Q: The target is an NTP transferase domain-containing protein from Micrococcales: MPAAEPGPGLAAVLLAGGAGSRLGGADKALLRRDGRSLLRHWTEALAERGIGGVVVGPENLGALLPAEGFSLTREDPPLAGPAAGVCAGVRALVEEAPVAGQQRTDDGAVLLLSVDTVEPAPLLDWLIDWLPALRTEQNPSGEEAIVPRDAEGRFQMLCSMISTDWLSARVQQLSPGEENGQSLRWLLAGARTAHPVLPAGLNRDVDTPEDAAELGVELAD

The starting design is an 87-residue minibinder: MARVELPVRGRLYVVDYFVEDDFAFGSFRAADGRIIEVELRDGEITEVYAPAEDDEPLRFEDLSEEEQEVAEAFAAVIREILAERRR

Predicted starting complex, target first:
């Protein structure tokens, strides 16, 4: 059966504001691999797949974004935890497409991603392969979220995707500041979720100098 | 999310939680105001977090004694829930 549409309103929220405390406090989004920042690797991989979105991080990342397809926002107060970061990204996504988004059906999905993950293309391809498992009109018993687990059973919250309408409604229901200090697991609580096992290597991230050396990531000066 | 109230050291801690198969998650506000999150597998604590402070898990020993007591009290509640589901 031929695909009806390539991806229904698929967009990304990319968390890019983490400080590399184990990397001397460097902004991880600016670390370079193969001559390009980690942020650039992500925006290129997303753009190659027709996926735009919102980058969540400090203002200095704005100069690194492509001319089209991505905007920058930040949680307020800054560094209020991953739930706050995703909420900021979701609010920005909704505001950036106000009229068009109001006319869309409920078949959209949001990728929840971290700039720290150094292999964006294969991860994105794997997540896209799981997109048909999400709830749509054609699959009403489908999942509201796909949150993979690693081989040890740990949930990979920033290698995940979730129904845009579910997450937008969740975010809209929060009291001001309720998301501050909360995890993504707290934020996504209540979503009907599948937890497929993430293939080895797709969640490799950079947290330490040893990671950077192993993965060919140059530390910023 | 469900909610349970746990008296610990003369304070009443509210833990917002859910249980999914053998996994459980709970979130509470500690005495110092920070949020502590606890993950359990089959009723045993596997990870603890202070997500506003660090994306990485804390060691359980890095929680205060009071925080440890709340987490263990929460784990006991989860073990009872899991036991009831097996009946």
């Amino acid at each position: 059966m031929p695909a009806a549409e390539p991806g229904p309103g698929l967009a990304a929220v990319l968390l890019a504001g983490g400080a590399g405390s184990r990397l001397g406090g460097a902004d991880k989004a600016l670390l370079r691999r193969d001559g390009r920042s980690l942020l650039r690797h992500w925006t290129e991989a997303l753009a190659e797949r027709g996926i735009g979105g919102v980058v969540v991080g400090p203002e200095n990342l704005g100069a690194l974004l492509p001319a089209e397809g991505f905007s920058l926002t930040r949680e307020d107060p800054p560094l209020a935890g991953p739930a706050a970061g995703v909420c900021a990204g979701v609010r920005a996504l909704v505001e950036e497409a106000p009229v068009a988004g109001q006319q869309r059906t409920d078949d959209g999905a949001v990728l929840l991603l971290s700039v720290d993950t150094v292999e964006p293309a294969p991860l994105l391809d794997w997540l896209i392969d799981w997109l048909p498992a999400l709830r749509t009109e054609q699959n009403p018993s489908g999942e509201e979220a796909i949150v993979p687990r690693d081989a040890e059973g740990r949930f990979q919250m920033l290698c995940s995707m979730i129904s845009t309408d579910w997450l937008s409604a969740r975010v809209q229901q929060l009291s001001p500041g309720e998301e501050n200090g909360q995890s993504l697991r707290w934020l996504l609580a209540g979503a009907r979720t599948a937890h497929p096992v993430l293939p080895a290597g797709l969640n490799r991230d950079v947290d330490t100098p040893e990671d950077a050396a192993e993965l060919g990531v140059e530390l910023a000066d | 999310m469900a909610r349970v109230e746990l008296p610990v050291r003369g304070r009443l801690y509210v833990v917002d939680y859910f249980v999914e198969d053998d996994f459980a998650f709970g979130s509470f506000r500690a005495a110092d105001g920070r949020i502590i999150e606890v993950e359990l597998r089959d009723g045993e604590i596997t990870e603890v977090y202070a997500p506003a402070e660090d994306d990485e898990p804390l060691r359980f020993e890095d929680l205060s004694e009071e925080e440890q007591e709340v987490a263990e009290a929460f784990a006991a509640v989860i073990r009872e829930i899991l036991a009831e589901r097996r009946r």

Where do they meet?

A: Binder strands lie against a patch of target loops and helix. The binder's Met1, Phe18, Phe23 and Phe25 cover the target's Phe155, Arg185, Trp186 and Ala189, while its Glu37 hydrogen-bonds to Ser183. Every structure and binding effect here comes from computation, not experiment.

Q: Up, down or flat: how do F25D and E37Q together affect predicted binding?

A: Flat. Strand position 25 gives up packing on the target's Trp186 but gains a salt bridge to Arg185 and contact with Phe155. On the next strand, Gln37 hydrogen-bonds to Arg185 instead of Ser183. The pose shifts, and gains may offset losses. Neither replacement is kept.

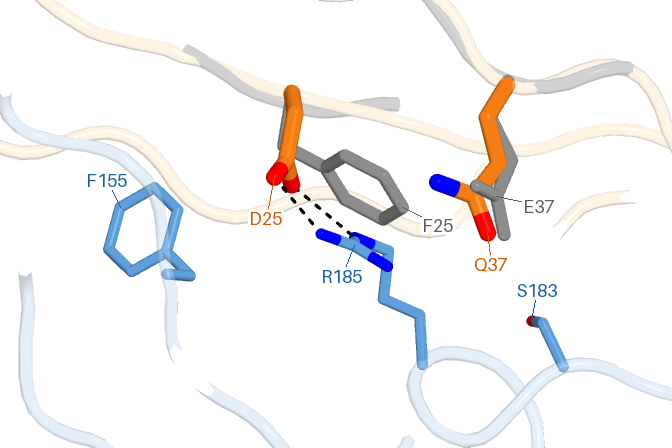
F25D and E37Q near the target's Phe155, Ser183 and Arg185, with the old binder laid onto the new pose, old side chains gray, new ones orange and target residues blue. In every panel, a dashed line is a polar contact in that particular model; only those that persist from model to model count as bonds in the text.

Q: Would E56P make the binder better?

A: Probably not; it looks unchanged. The binder's loop residue Glu56 sits near the target's Asp207, another negative charge, while proline makes no lasting contact. Removing that repulsion seems to matter little, and Glu56 stays.

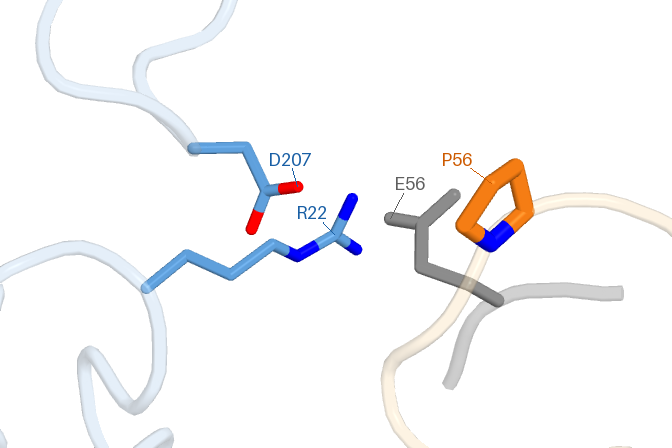
E56P with the target's Arg22 and Asp207.

Q: Does R41L leave binding intact?

A: Yes, essentially untouched in the prediction. Arg41, on a binder strand, only grazes the target's Gly153 and Phe155, and leucine makes no regular contact. There is apparently little to lose, and the round changes nothing.

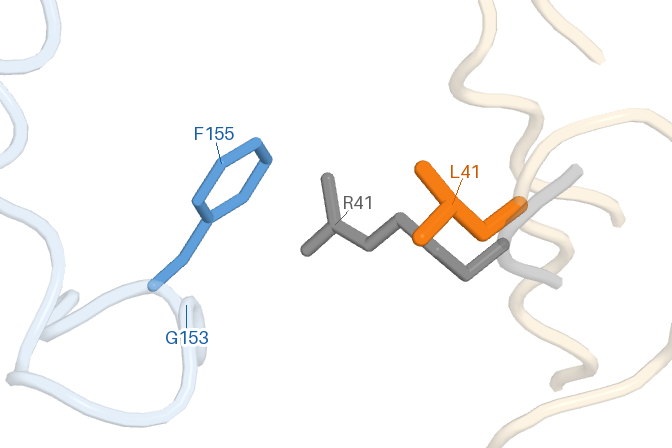
R41L with the target's Gly153 and Phe155.

Q: Predict the consequence of S27D with E47H for target engagement.

A: Probably weaker engagement. Both are strand positions: Ser27 hydrogen-bonds to the target's Gln182, and Glu47 brushes Arg154. The variant cannot be placed reliably on the target, so there are no new contacts to show which replacement is responsible. Both are dropped.

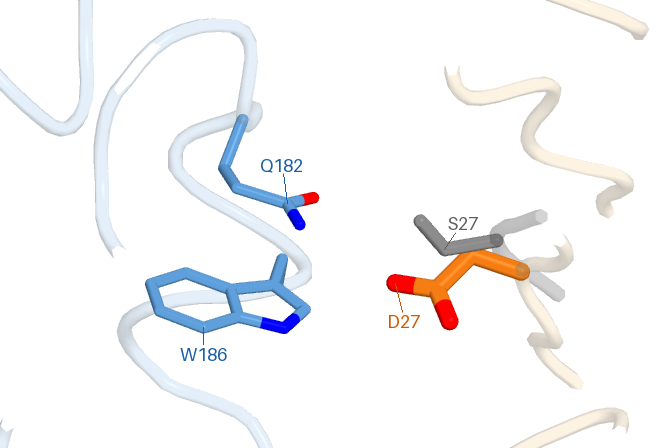
S27D with the target's Gln182 and Trp186.

Q: Is predicted binding up, down or flat with E37H?

A: Down. Glu37 packs against the target's Ser183 and hydrogen-bonds to both its side chain and backbone. With histidine, the binding position becomes uncertain. A rigid, mostly neutral ring may be unable to stand in for the flexible carboxylate, so Glu37 stays.

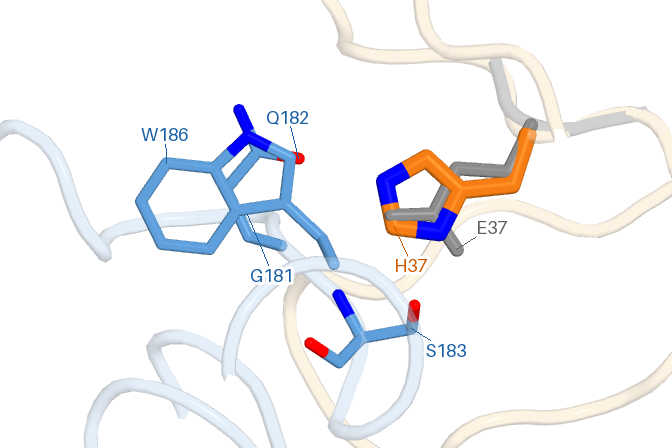
E37H laid onto the earlier design's pose, with the target's Gly181, Gln182, Ser183 and Trp186.

Q: Would S27L improve the binder?

A: Probably not; it looks about the same. Leucine trades serine's hydrogen bond to the target's Gln182 for packing on Trp186. That suggests the bond is replaceable, but the starting sequence remains the best design so far.

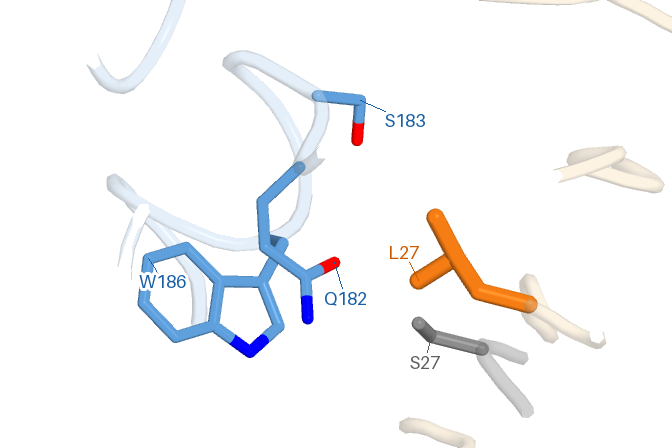
S27L with the target's Gln182, Ser183 and Trp186.

Q: Does binding survive P57Q?

A: Yes, and it is predicted to improve. Pro57, in a binder loop, has no stable contact, and glutamine only skims the target's Arg154, which hardly explains the gain. The pose shifts, however: the binder's Glu37 gains a salt bridge to Arg185 as Glu39 loses one, Tyr49 packs against that arginine, and Phe23 leaves Phe155. Removing proline may let the loop settle differently. Gln57 is carried forward.

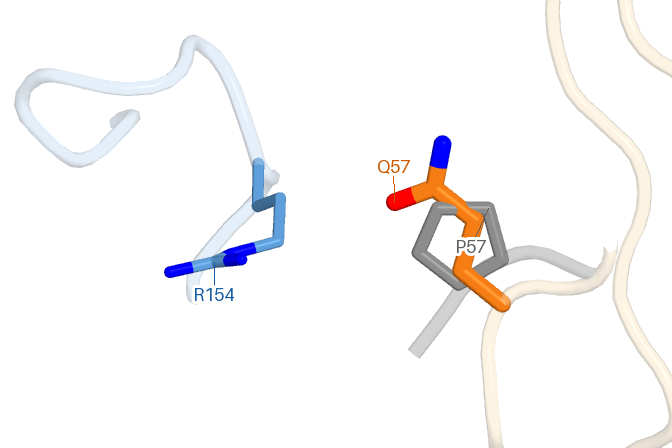
P57Q with the target's Arg154, the old binder laid onto the new pose.

Q: What should D55W do to target engagement?

A: Probably weaken it greatly. In the best design so far, loop residue Asp55 forms a salt bridge with the target's Arg185. Tryptophan removes the charge and adds a bulky ring, and no dependable pose emerges. Either effect could be the cause. Asp55 stays.

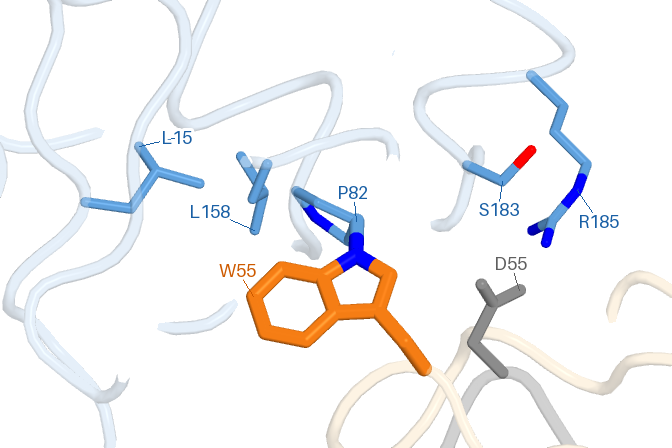
D55W with the target's Leu15, Pro82, Leu158, Ser183 and Arg185.

Q: Up, down or flat for predicted binding with F18Y and E39L?

A: Up. At strand position 18, tyrosine lies on the target's Ala189 and Gly190, as phenylalanine does. Strand residue Glu39 is by now only in light contact with Phe155 and Arg185, whereas leucine packs against both. A nonpolar side chain plausibly suits that aromatic ring, but the round cannot divide the credit. Both replacements are kept.

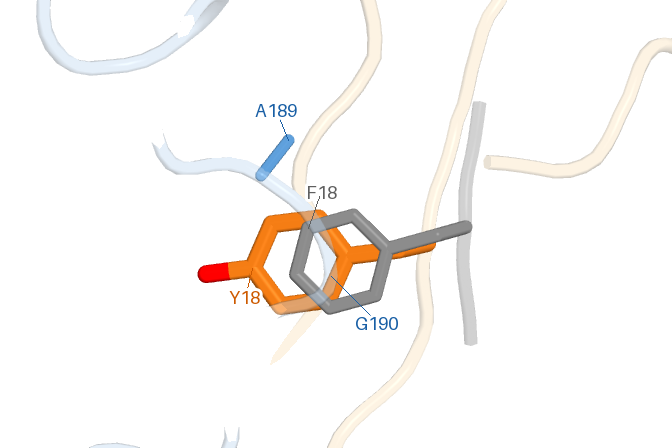
F18Y with the target's Ala189 and Gly190.

Q: Would E37H make this version of the binder better?

A: Probably not; it looks far worse. Glu37 now combines a hydrogen bond to the target's Ser183 with a salt bridge to Arg185. Histidine again leaves the pose unresolved, and losing the charge pair may add to the cost. Glu37 is retained.

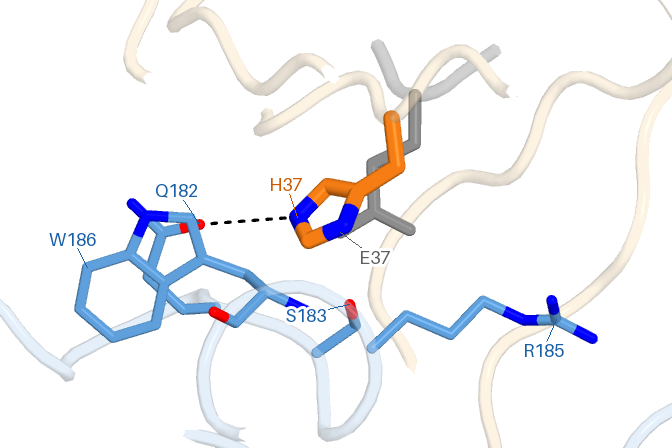
E37H with the target's Gln182, Ser183, Arg185 and Trp186.

Q: Do E20W and F25H leave binding intact?

A: No, they are predicted to impair it severely. Strand residue Glu20 hydrogen-bonds to the backbone of the target's Thr193. In a shifted pose, tryptophan instead lies against Leu15, Gly81 and Pro82, bonding to Gly81's backbone. Meanwhile Phe25's packing on Arg185, Trp186 and Ala189 dwindles to histidine's faint contact with Arg185. The new contacts apparently cannot repay those lost. Either replacement could be responsible, and neither is kept.

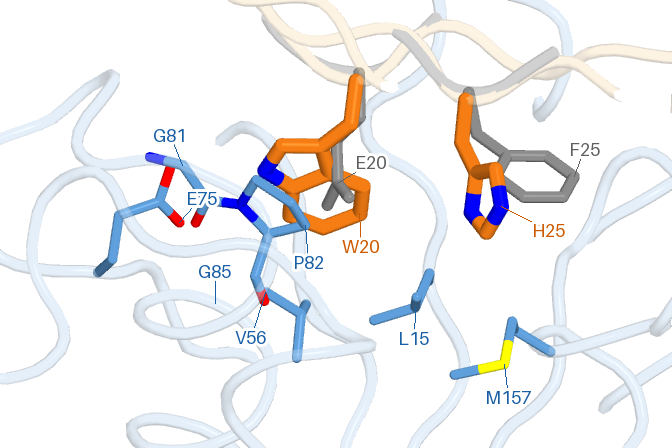
E20W and F25H with target residues including Leu15, Gly81 and Pro82, the old binder laid onto the new pose.

Q: Predict the consequence of E20Q for target engagement.

A: Probably stronger engagement. Glutamine keeps the hydrogen bond to the target's Thr193 backbone and adds packing on Arg192 and Thr193. Its amide can donate as well as accept hydrogen bonds, which may suit exposed backbone better than a carboxylate. This becomes the best design so far.

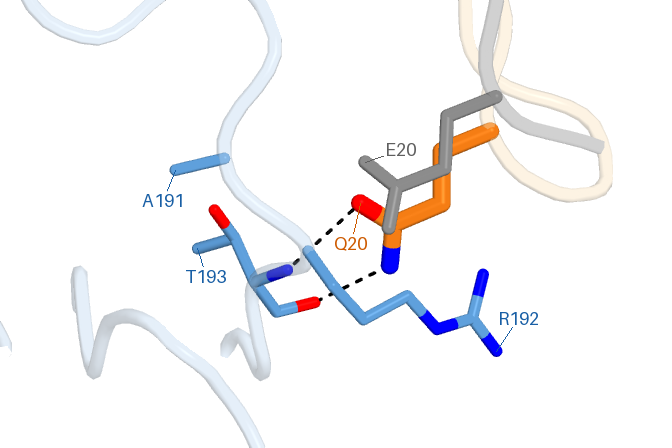
E20Q with the target's Ala191, Arg192 and Thr193.

Q: Does F23L send predicted binding up, down or flat?

A: Up. Strand residue Phe23 no longer has a consistent target contact, and leucine just reaches Phe155 and His195. Elsewhere, the binder's Tyr18 gains a hydrogen bond to the Gly190 backbone and packing on Ala191, though Leu39 loses Arg185. The smaller side chain may let the neighbouring strand sit closer. Leu23 is kept.

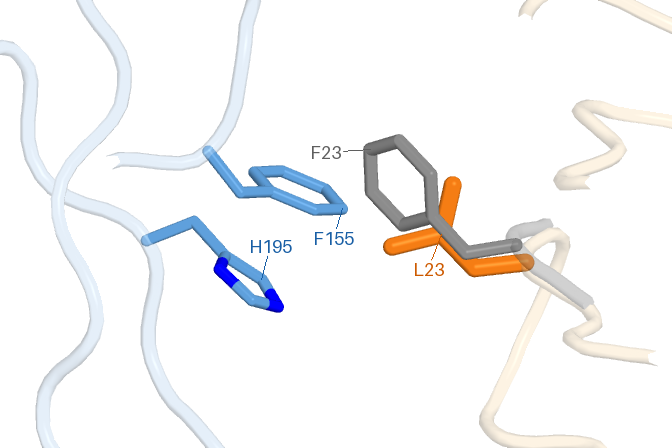
F23L with the target's Phe155 and His195.

Q: Would D21P make the binder better?

A: Probably not; it looks much worse. Loop residue Asp21 forms a salt bridge with the target's Arg192, and proline holds no contact. The binder's Gln20 also loses Arg192 and its bond to Thr193, and Tyr18 loses Ala191. Proline likely disturbs this whole stretch besides removing the charge, so Asp21 stays.

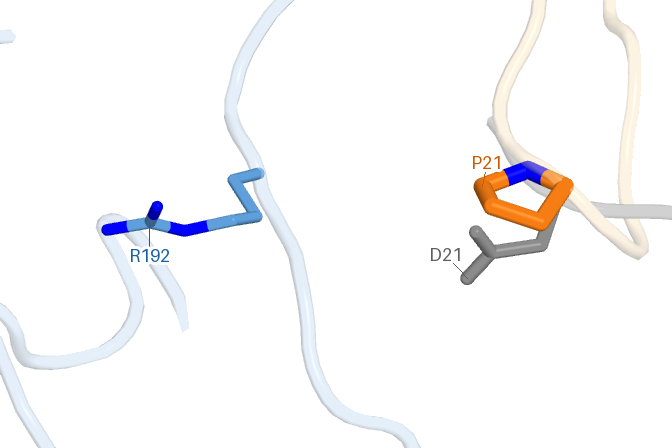
D21P with the target's Arg192.

Q: Does S64T leave binding intact?

A: Yes, predicted binding is essentially the same. Neither serine nor threonine at this binder loop position engages the target, so little change is expected. Ser64 stays.

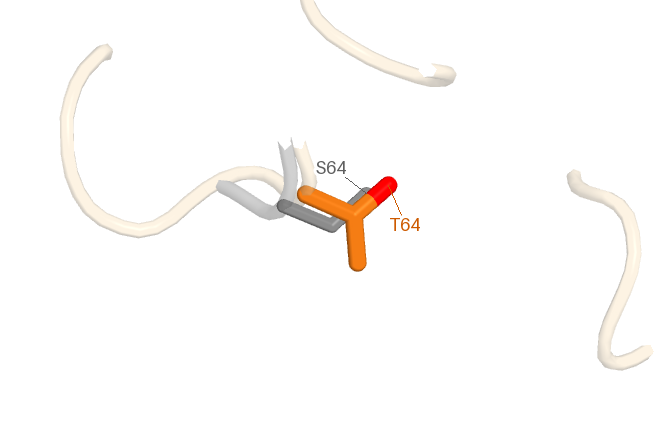
S64T, with no target residue close enough to be drawn.

Q: Which design is best overall?

A: The one carrying F18Y, E20Q, F23L, E39L and P57Q. It is predicted to bind far better than the start, and its modelled interface is well defined.

Its sequence is: MARVELPVRGRLYVVDYYVQDDLAFGSFRAADGRIIEVLLRDGEITEVYAPAEDDEQLRFEDLSEEEQEVAEAFAAVIREILAERRR

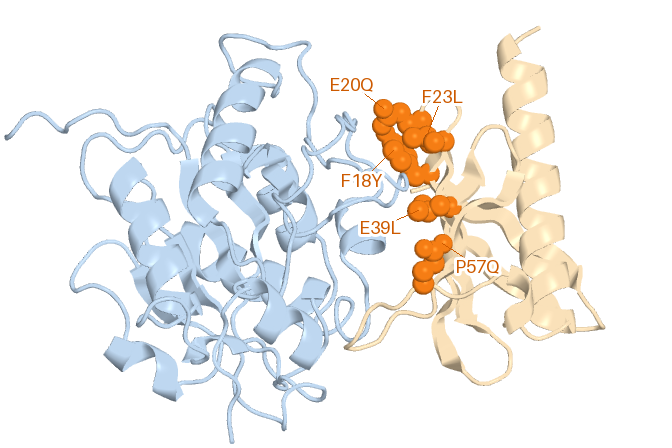
The whole final complex, with the target pale blue, the binder pale orange and side chains that differ from the start as orange spheres.

Q: What does this target want from a binder?

A: The predictions favor acidic partners for two target arginines: Glu37 and Asp55 for Arg185, and Asp21 for Arg192. Glu37 also hydrogen-bonds to Ser183, although glutamine is tolerated there alongside Asp25, which supplies another salt bridge to Arg185.

Around those charges, they favor nonpolar and aromatic packing. The binder's Met1 and Phe25 cover Trp186 and Ala189, Phe25 and Tyr49 lie against Arg185, Leu39 meets Phe155, and Pro51 rests on Ser183. The target's backbone at Gly190 and Thr193 suits neutral hydrogen-bonding side chains, here Tyr18 and Gln20. Leucine at 23 and glutamine at 57 seem to help indirectly, through how the binder sits.

The predictions disfavor histidine at 37, tryptophan at 55 and proline at 21, along with the pairs S27D with E47H and E20W with F25H. The replacements tried at the peripheral positions 41, 56 and 64 make little computed difference.